Mutations in a minibinder against a Rhodobacterales response regulator receiver protein

The binder covered a largely hydrophobic surface of this receiver protein, made up of a strand with exposed backbone groups, the proline-rich loop leading into it and a neighbouring helix. The 87-residue minibinder met this surface mainly through its helices 3 and 4, while helix 1 reached acidic residues at the rim.

Target sequence: MTQPAGDILVLEDDITLGQLLCNMIRMYRLGDPYLSLSEVDACQMLRERDFKLCFLGLRLRSGVCKRAVAEADARMVPTLLMVDSEGLEELVPPPRRGLVLQMPAREEVIRAAAVTLLEQNAAD

Starting binder sequence: MEKRLRRLTREERALLLELLRDLRRRAEETGRPTADVAIEAQLEMKPEVRAKGYNEWAFKLVFGRIISSEDPRETLEEAIRWLEENR

Backbone model:
Amino acid sequence: MTQPAGDILVLEDDITLGQLLCNMIRMYRLGDPYLSLSEVDACQMLRERDFKLCFLGLRLRSGVCKRAVAEADARMVPTLLMVDSEGLEELVPPPRRGLVLQMPAREEVIRAAAVTLLEQNAAD
Amino acid sequence: MEKRLRRLTREERALLLELLRDLRRRAEETGRPTADVAIEAQLEMKPEVRAKGYNEWAFKLVFGRIISSEDPRETLEEAIRWLEENR
């Protein structure tokens, strides 16, 4: 497994899930994870850093992350969008460069999705 | 899953059924896990869905449910069966 250079954003306010995702990113050497617990922080990071991939929780306790999805999509960041509720997805367009997963999902499934996104976008 | 499928128009159901049958065929022909093939299919489907103005979210979420299911193959078969019965 090759360890590609580059930053990976994780937006998730469930700290247990966020830390699990960051640990997965490190363990499988997918990149350098950055955890954001709020949409505002994630949007700022997207504007300030070049991410090769982002994991976005669609719904946080603070609301639906419309702006983070839009920011990642505008910057062409491959996006794994994590959806855990019905009906909220209608409030945002789906990511044009990414994948939607219904949560909960097993770690190995999340990893397979992330690897596939990285591989398909690395050719670009 | 059934709630998402019921919201689709007849035209959307027809395209989704075609896509899911292609997914099933691809998984059978390659012997690869259904979830892995479904991940790829979700990434590949958007040109036709978008060109026809169909509900892209509904399509992506059907694939997303199959991908994350405890039994992706059975979830896929259930969706195909429902769509065949509810054209």

All structures and binding effects described here were predicted by computation, and none was measured. Each design was made by mutating the best binder so far, called the reference, and was compared with it.

Design 1. I39L/E70K changed helix 3 residue Ile39, which lay against target Leu99, Ala112, Ala113 and Thr116, and loop residue Glu70, which grazed target Arg106. Predicted affinity fell. Leu39 no longer reached Thr116, Lys70 remained marginal, and binder Ser68 lost its packing against target Ala105. Leucine may have fitted the patch less well, although the two mutations were not separated.

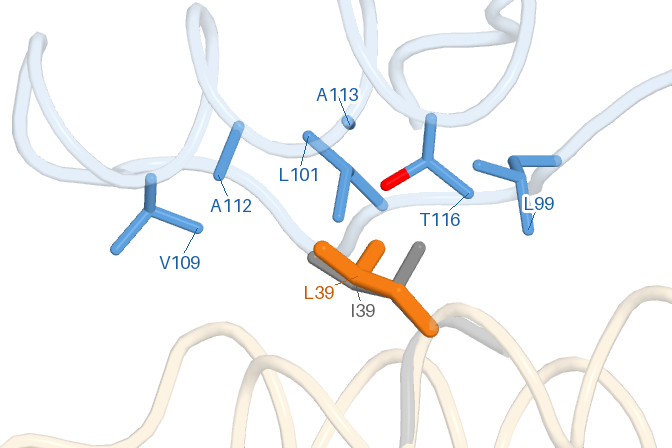
I39L is shown with the old side chain in gray, the new one in orange and target residues, including Leu99, Ala112, Ala113 and Thr116, in blue. In every panel, a dashed line is a polar contact in that particular model; the text counts only contacts that most of the models share.

Design 2. Q42L replaced a helix 3 glutamine that rested on target Leu99 and Val100 and hydrogen-bonded to the Val100 backbone. The mutation was predicted to weaken binding greatly, and no reliable pose emerged. A leucine side chain cannot make that hydrogen bond, which suggested that the glutamine amide helped position the binder on the strand.

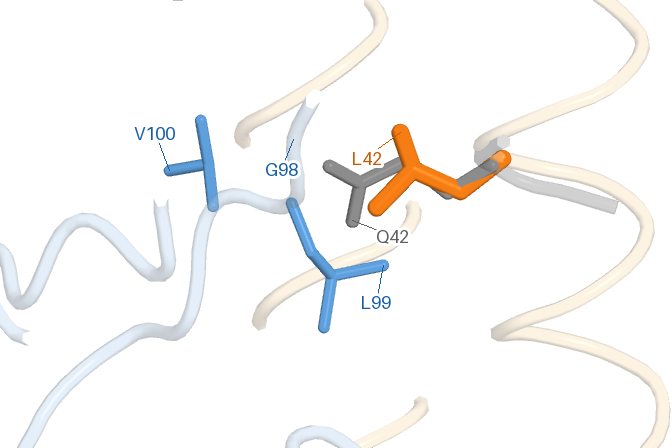
Q42L is laid onto the reference pose beside target Gly98, Leu99 and Val100.

Design 3. I67V shortened the helix 4 side chain that contacted target Leu101. The design underperformed in silico. Val67 still met Leu101, but binder Trp57, Leu61 and Ser68 lost contact with target Val92, Val83 and Ala105, respectively. Removing one methyl group may have altered how the whole helix sat.

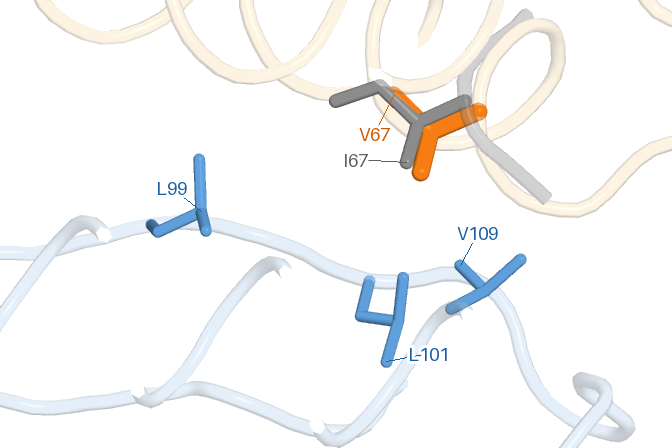
I67V is shown with target Leu99, Leu101 and Val109.

Design 4. R4E reversed the charge of a helix 1 arginine that formed a salt bridge with target Glu89. Predicted affinity was essentially unchanged, and the mutation was not kept. Glu4 found no steady partner, and binder Leu61 and Ser68 lost contact with target Val83 and Ala105. The salt bridge appeared dispensable, as ion pairs at an interface rim often are.

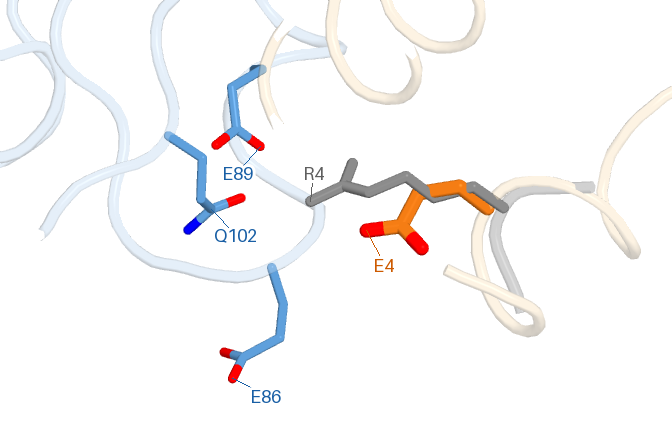
R4E is shown with target Glu86, Glu89 and Gln102.

Design 5. Q42P/I67L altered both Gln42, which bonded to the target Val100 backbone, and Ile67, which leaned on target Leu101. The result was expected to be a much weaker binder, and it could not be placed with confidence. Proline removed the amide and probably distorted helix 3, so the effect of Leu67 could not be read.

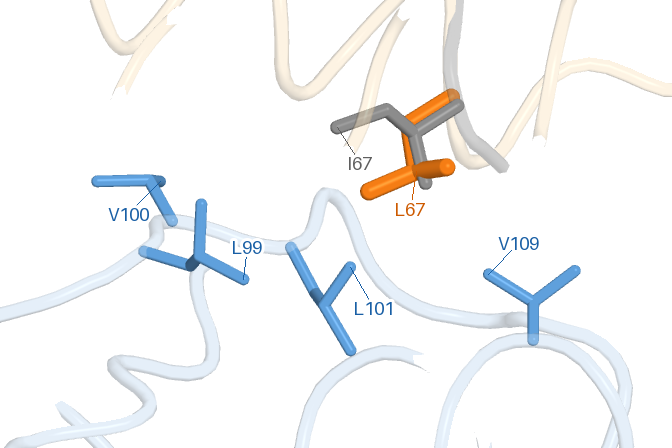
I67L is shown with target Leu99, Val100, Leu101 and Val109.

Design 6. E40K reversed a charge on helix 3, where Glu40 only brushed target Thr116 and Gln120. The modelled interaction stayed about as strong, leaving the reference in place. Lys40 made only glancing contact with Thr116, consistent with a peripheral position that accepted either charge.

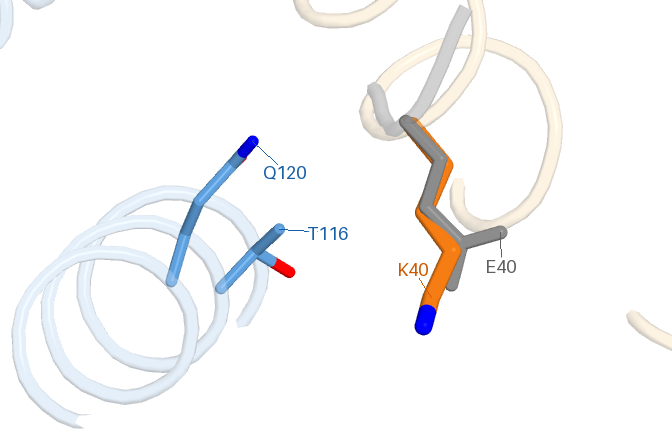
E40K is shown with target Thr116 and Gln120.

Design 7. E40P/S68L changed the peripheral Glu40 along with Ser68 in helix 4, which touched target Gln102 and Ala105 and hydrogen-bonded to the Gln102 backbone. Predicted affinity fell sharply, and the binding mode became uncertain. Since lysine was tolerated at position 40, losing the acid was an unlikely cause. Helix disruption by proline, crowding by Leu68, or both seemed more plausible.

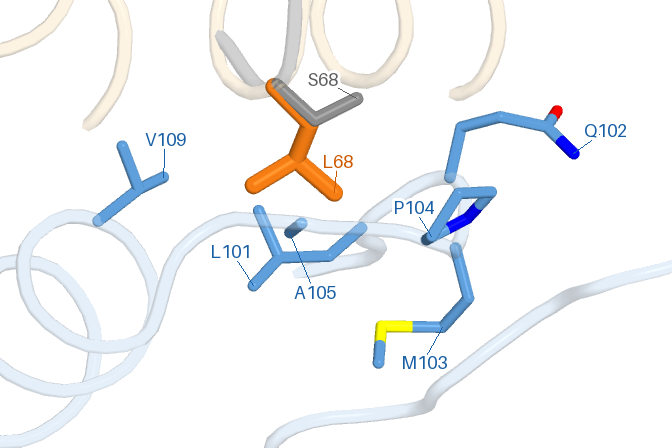
S68L is laid onto the reference pose near target Leu101, Gln102, Pro104 and Ala105.

Design 8. K3L replaced a helix 1 lysine that scarcely reached target Glu86. The design performed on a par with the reference in silico and was not carried forward. Leu3 was just as loosely associated with Glu86, so neither side chain seemed to contribute much.

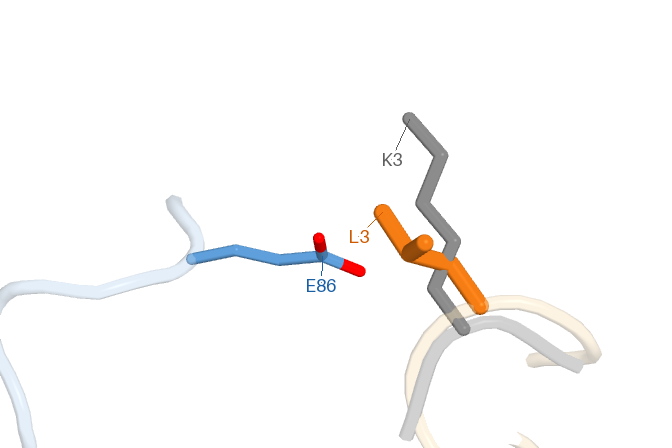
K3L is shown with target Glu86.

Design 9. R65Q neutralized a helix 4 arginine that skimmed target Glu86 and Gln102. Predicted affinity held roughly level, and the reference was retained. Gln65 kept only the faint Gln102 contact, while binder Ser68 lost its packing against target Ala105. A positive charge was apparently unnecessary here.

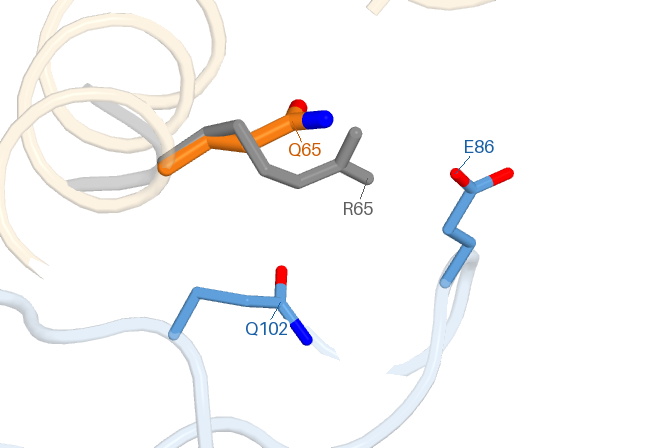
R65Q is shown with target Glu86 and Gln102.

Design 10. Q42L/S69V changed Gln42, the partner of target Leu99 and Val100, and loop residue Ser69, whose backbone hydrogen-bonded to target Arg106. The modelled interaction became far weaker, with no dependable pose. Q42L alone had done the same, so the missing glutamine was a sufficient explanation, and Val69 provided no evident rescue.

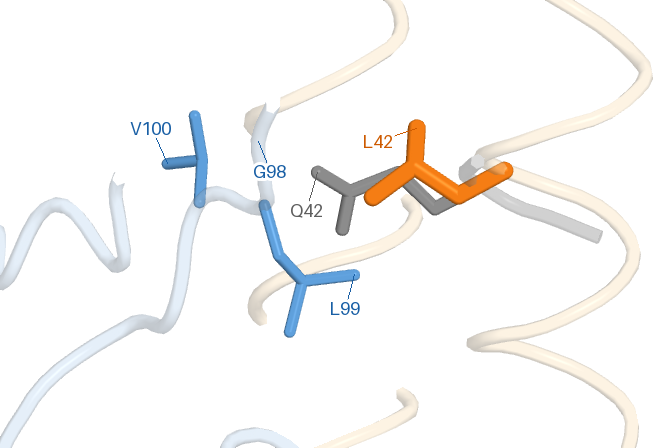
Q42L is superimposed on the reference pose with target Gly98, Leu99 and Val100.

Design 11. Q42Y/K46R replaced two helix 3 residues that hydrogen-bonded to the target backbone, Gln42 at Val100 and Lys46 at Arg96. The pair was predicted to weaken binding severely, and no convincing complex formed. Arginine preserved the charge, making the bulky tyrosine the likelier cause. That fitted the other replacements of Gln42, although K46R was never tried alone.

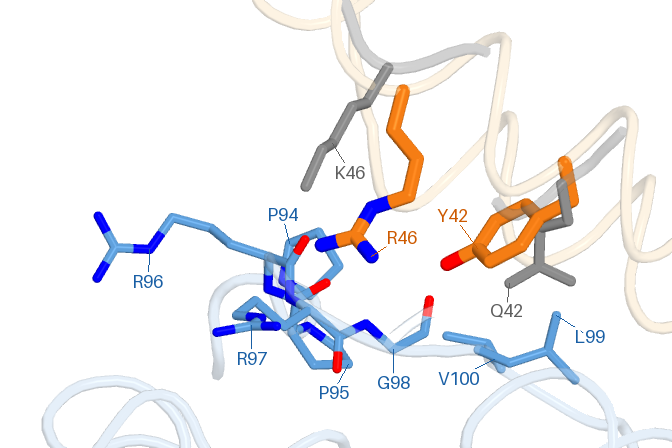
Q42Y/K46R is laid onto the reference pose along target residues Pro94 to Val100.

Design 12. W57M replaced a helix 4 tryptophan that contacted target Leu81, Val83, Glu89, Val92, Pro93, Pro94 and Val100 and hydrogen-bonded to the backbones of Glu89 and Val92. Predicted affinity rose, and this design became the reference. Met57 touched only Glu89, Pro94 and Val100, so the contacts did not explain the gain. A flexible hydrophobic chain may have been easier to accommodate beside the target loop than a rigid indole.

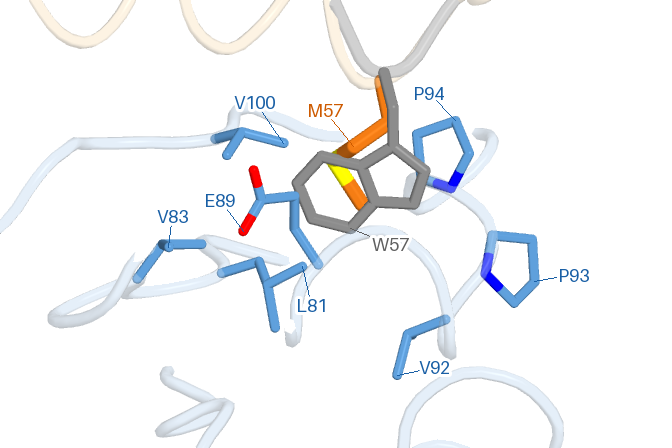
W57M is shown with target Leu81, Val83, Glu89, Val92, Pro93, Pro94 and Val100.

Design 13. S68D, made with Met57 now in place, changed the serine that bonded to the target Gln102 backbone and rested against Ala105. The design underperformed by a wide margin in silico. Asp68 lost the Gln102 bond but contacted target Ala105 and Val109, and formed both a salt bridge with Arg106 and a hydrogen bond to its backbone. The cost of fitting and desolvating a larger, charged group probably outweighed these additions.

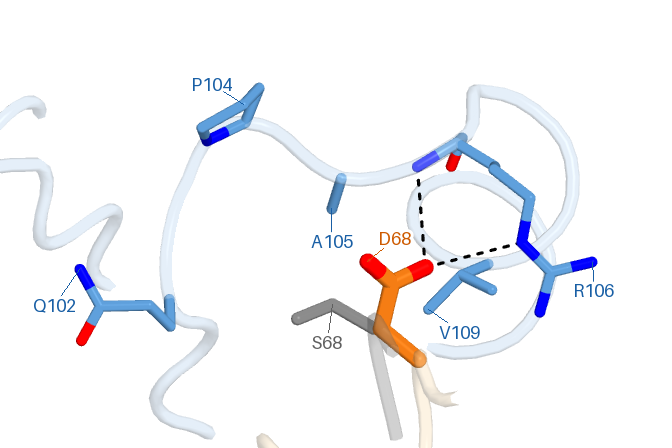
S68D is shown with target Gln102, Ala105, Arg106 and Val109.

Design 14. I67Q put a polar side chain where isoleucine had met target Leu101. This was expected to be a weaker binder. Gln67 merely grazed target Val100, Leu101 and Val109, although binder Ser68 gained packing against Gln102. Together with I67V, this suggested that the site preferred a hydrophobic residue of isoleucine's size.

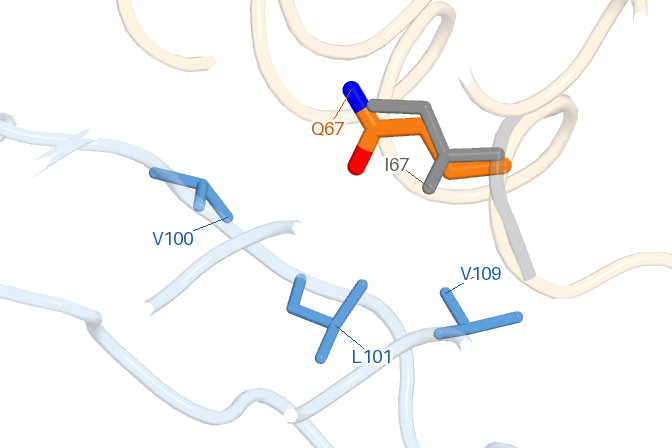
I67Q is shown with target Val100, Leu101 and Val109.

Design 15. S68I exchanged the serine beside target Gln102 and Ala105 for a branched hydrophobic residue. The modelled interaction got weaker. Ile68 lay against target Leu101, Gln102 and Ala105 without the hydrogen bond. Binder Met57 gained contact with target Val92, while binder Leu43 lost target Leu117. As with aspartate, added bulk may have kept the binder from seating well.

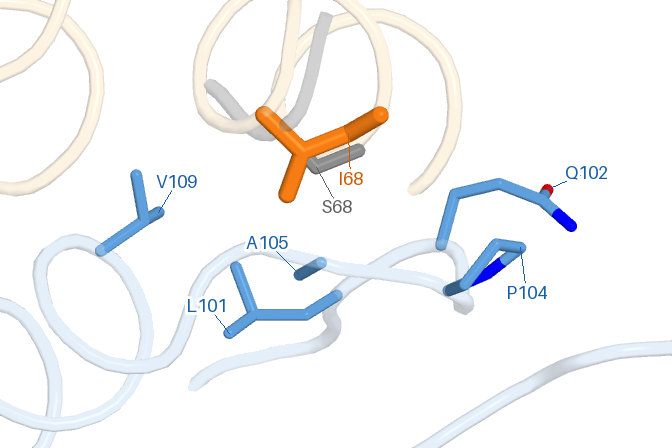
S68I is shown with target Leu101, Gln102, Pro104 and Ala105.

Design 16. G64P replaced a helix 4 glycine in light contact with target Val100, Leu101 and Gln102. Predicted affinity dropped steeply. Pro64 pressed on Val100 and the pose shifted. Binder Arg4 lost a hydrogen bond to target Gln102, Arg7 its salt bridge with Glu90, and Gln42 its packing against Val100. New contacts from binder Leu43 and Ser68 to target Thr116 and Gln102 did not compensate. Proline probably bent the helix and obstructed its approach to the strand.

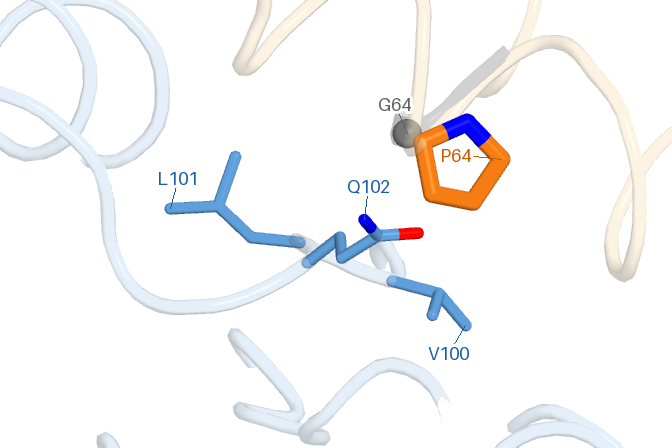
G64P is shown with target Val100, Leu101 and Gln102.

Design 17. K60G/S68G removed two helix 4 side chains. Lys60 had lain across target Pro94 and Val100 and bonded to the Gly98 backbone, while Ser68 had engaged target Gln102 and Ala105. The pair was predicted to strengthen binding and joined W57M in the reference. Both glycines touched the target only lightly, but binder Lys46 gained hydrogen bonds to the target backbone at Pro95 and Gly98, and Arg50 gained one at Arg96. Binder Arg4 lost its salt bridge with target Glu89, and Leu61 its contact with Val100. The freed space may have let helix 3 engage the loop more closely, though neither mutation could be credited alone.

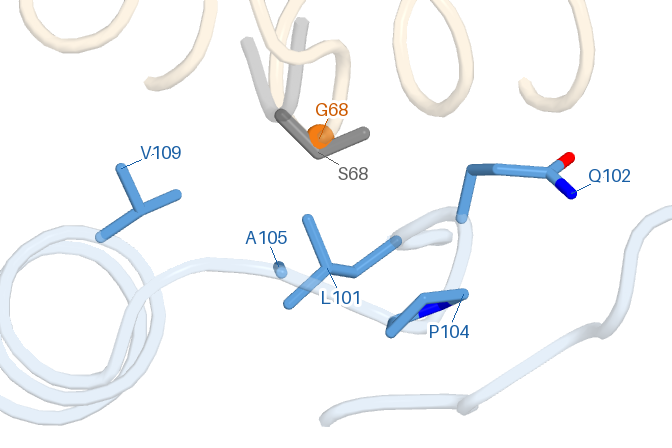
S68G is shown with target Leu101, Gln102, Pro104 and Ala105.

Design 18. R4Y replaced the helix 1 arginine, which in this reference hydrogen-bonded to target Gln102. Predicted affinity hardly moved, and the mutation was not adopted. Tyr4 lacked that bond and only brushed target Glu89. As with R4E, the position appeared to matter little.

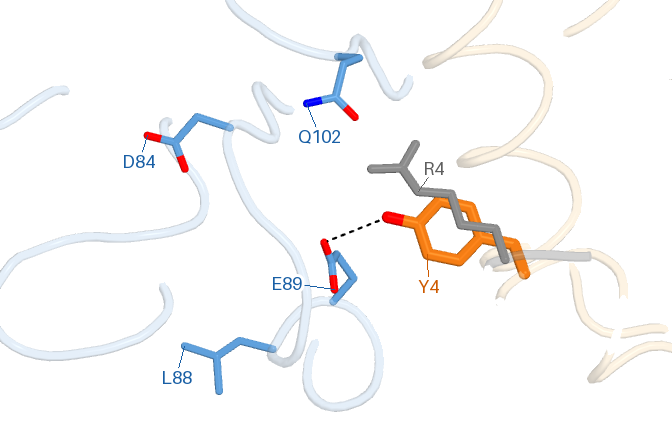
R4Y is shown with target Asp84, Leu88, Glu89 and Gln102.

The best binder overall was design 17, carrying W57M/K60G/S68G. Its interface was modelled with confidence, and it was expected to be a much stronger binder than the starting design.

Final binder sequence: MEKRLRRLTREERALLLELLRDLRRRAEETGRPTADVAIEAQLEMKPEVRAKGYNEMAFGLVFGRIIGSEDPRETLEEAIRWLEENR

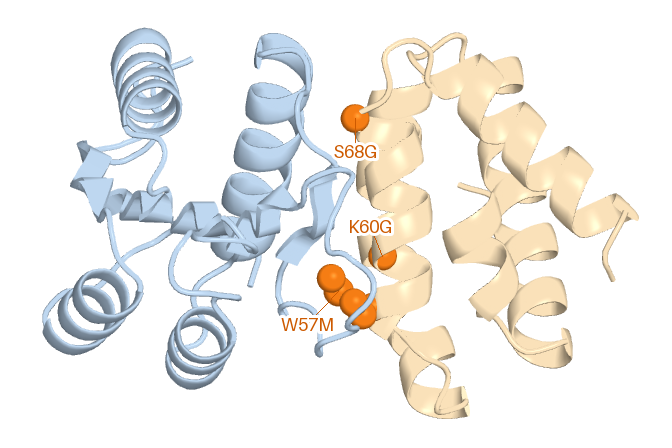
The final complex is shown with the target in pale blue, the binder in pale orange and the W57M/K60G/S68G sites as orange spheres.

The predictions favored a binder that combined hydrogen bonds to the target backbone from Pro95 to Gln102 with hydrophobic packing alongside. On binder helix 3, this meant the Gln42 amide at target Val100, basic Lys46 and Arg50 reaching the backbone around the loop, and aliphatic Ile39 and Leu43 covering target Leu99 and the adjacent helix. On helix 4, it meant methionine rather than tryptophan at position 57, near target Leu91, Pro94 and Val100, with Leu61 against target Val83 and Leu88 and Ile67 against target Leu101. Small residues were favored where this helix approached the strand: Gly64 made a backbone-to-backbone hydrogen bond with target Gln102 in the final model, and glycines at 60 and 68 helped as a pair.

The predictions disfavored replacing Gln42, making position 67 smaller or polar, and placing a bulky or acidic residue at 68. Every design with a new proline in helix 3 or 4 fared far worse in silico. The single changes tried at binder positions 3, 4, 40 and 65 made little predicted difference, and extra contacts alone were no guarantee of higher predicted affinity.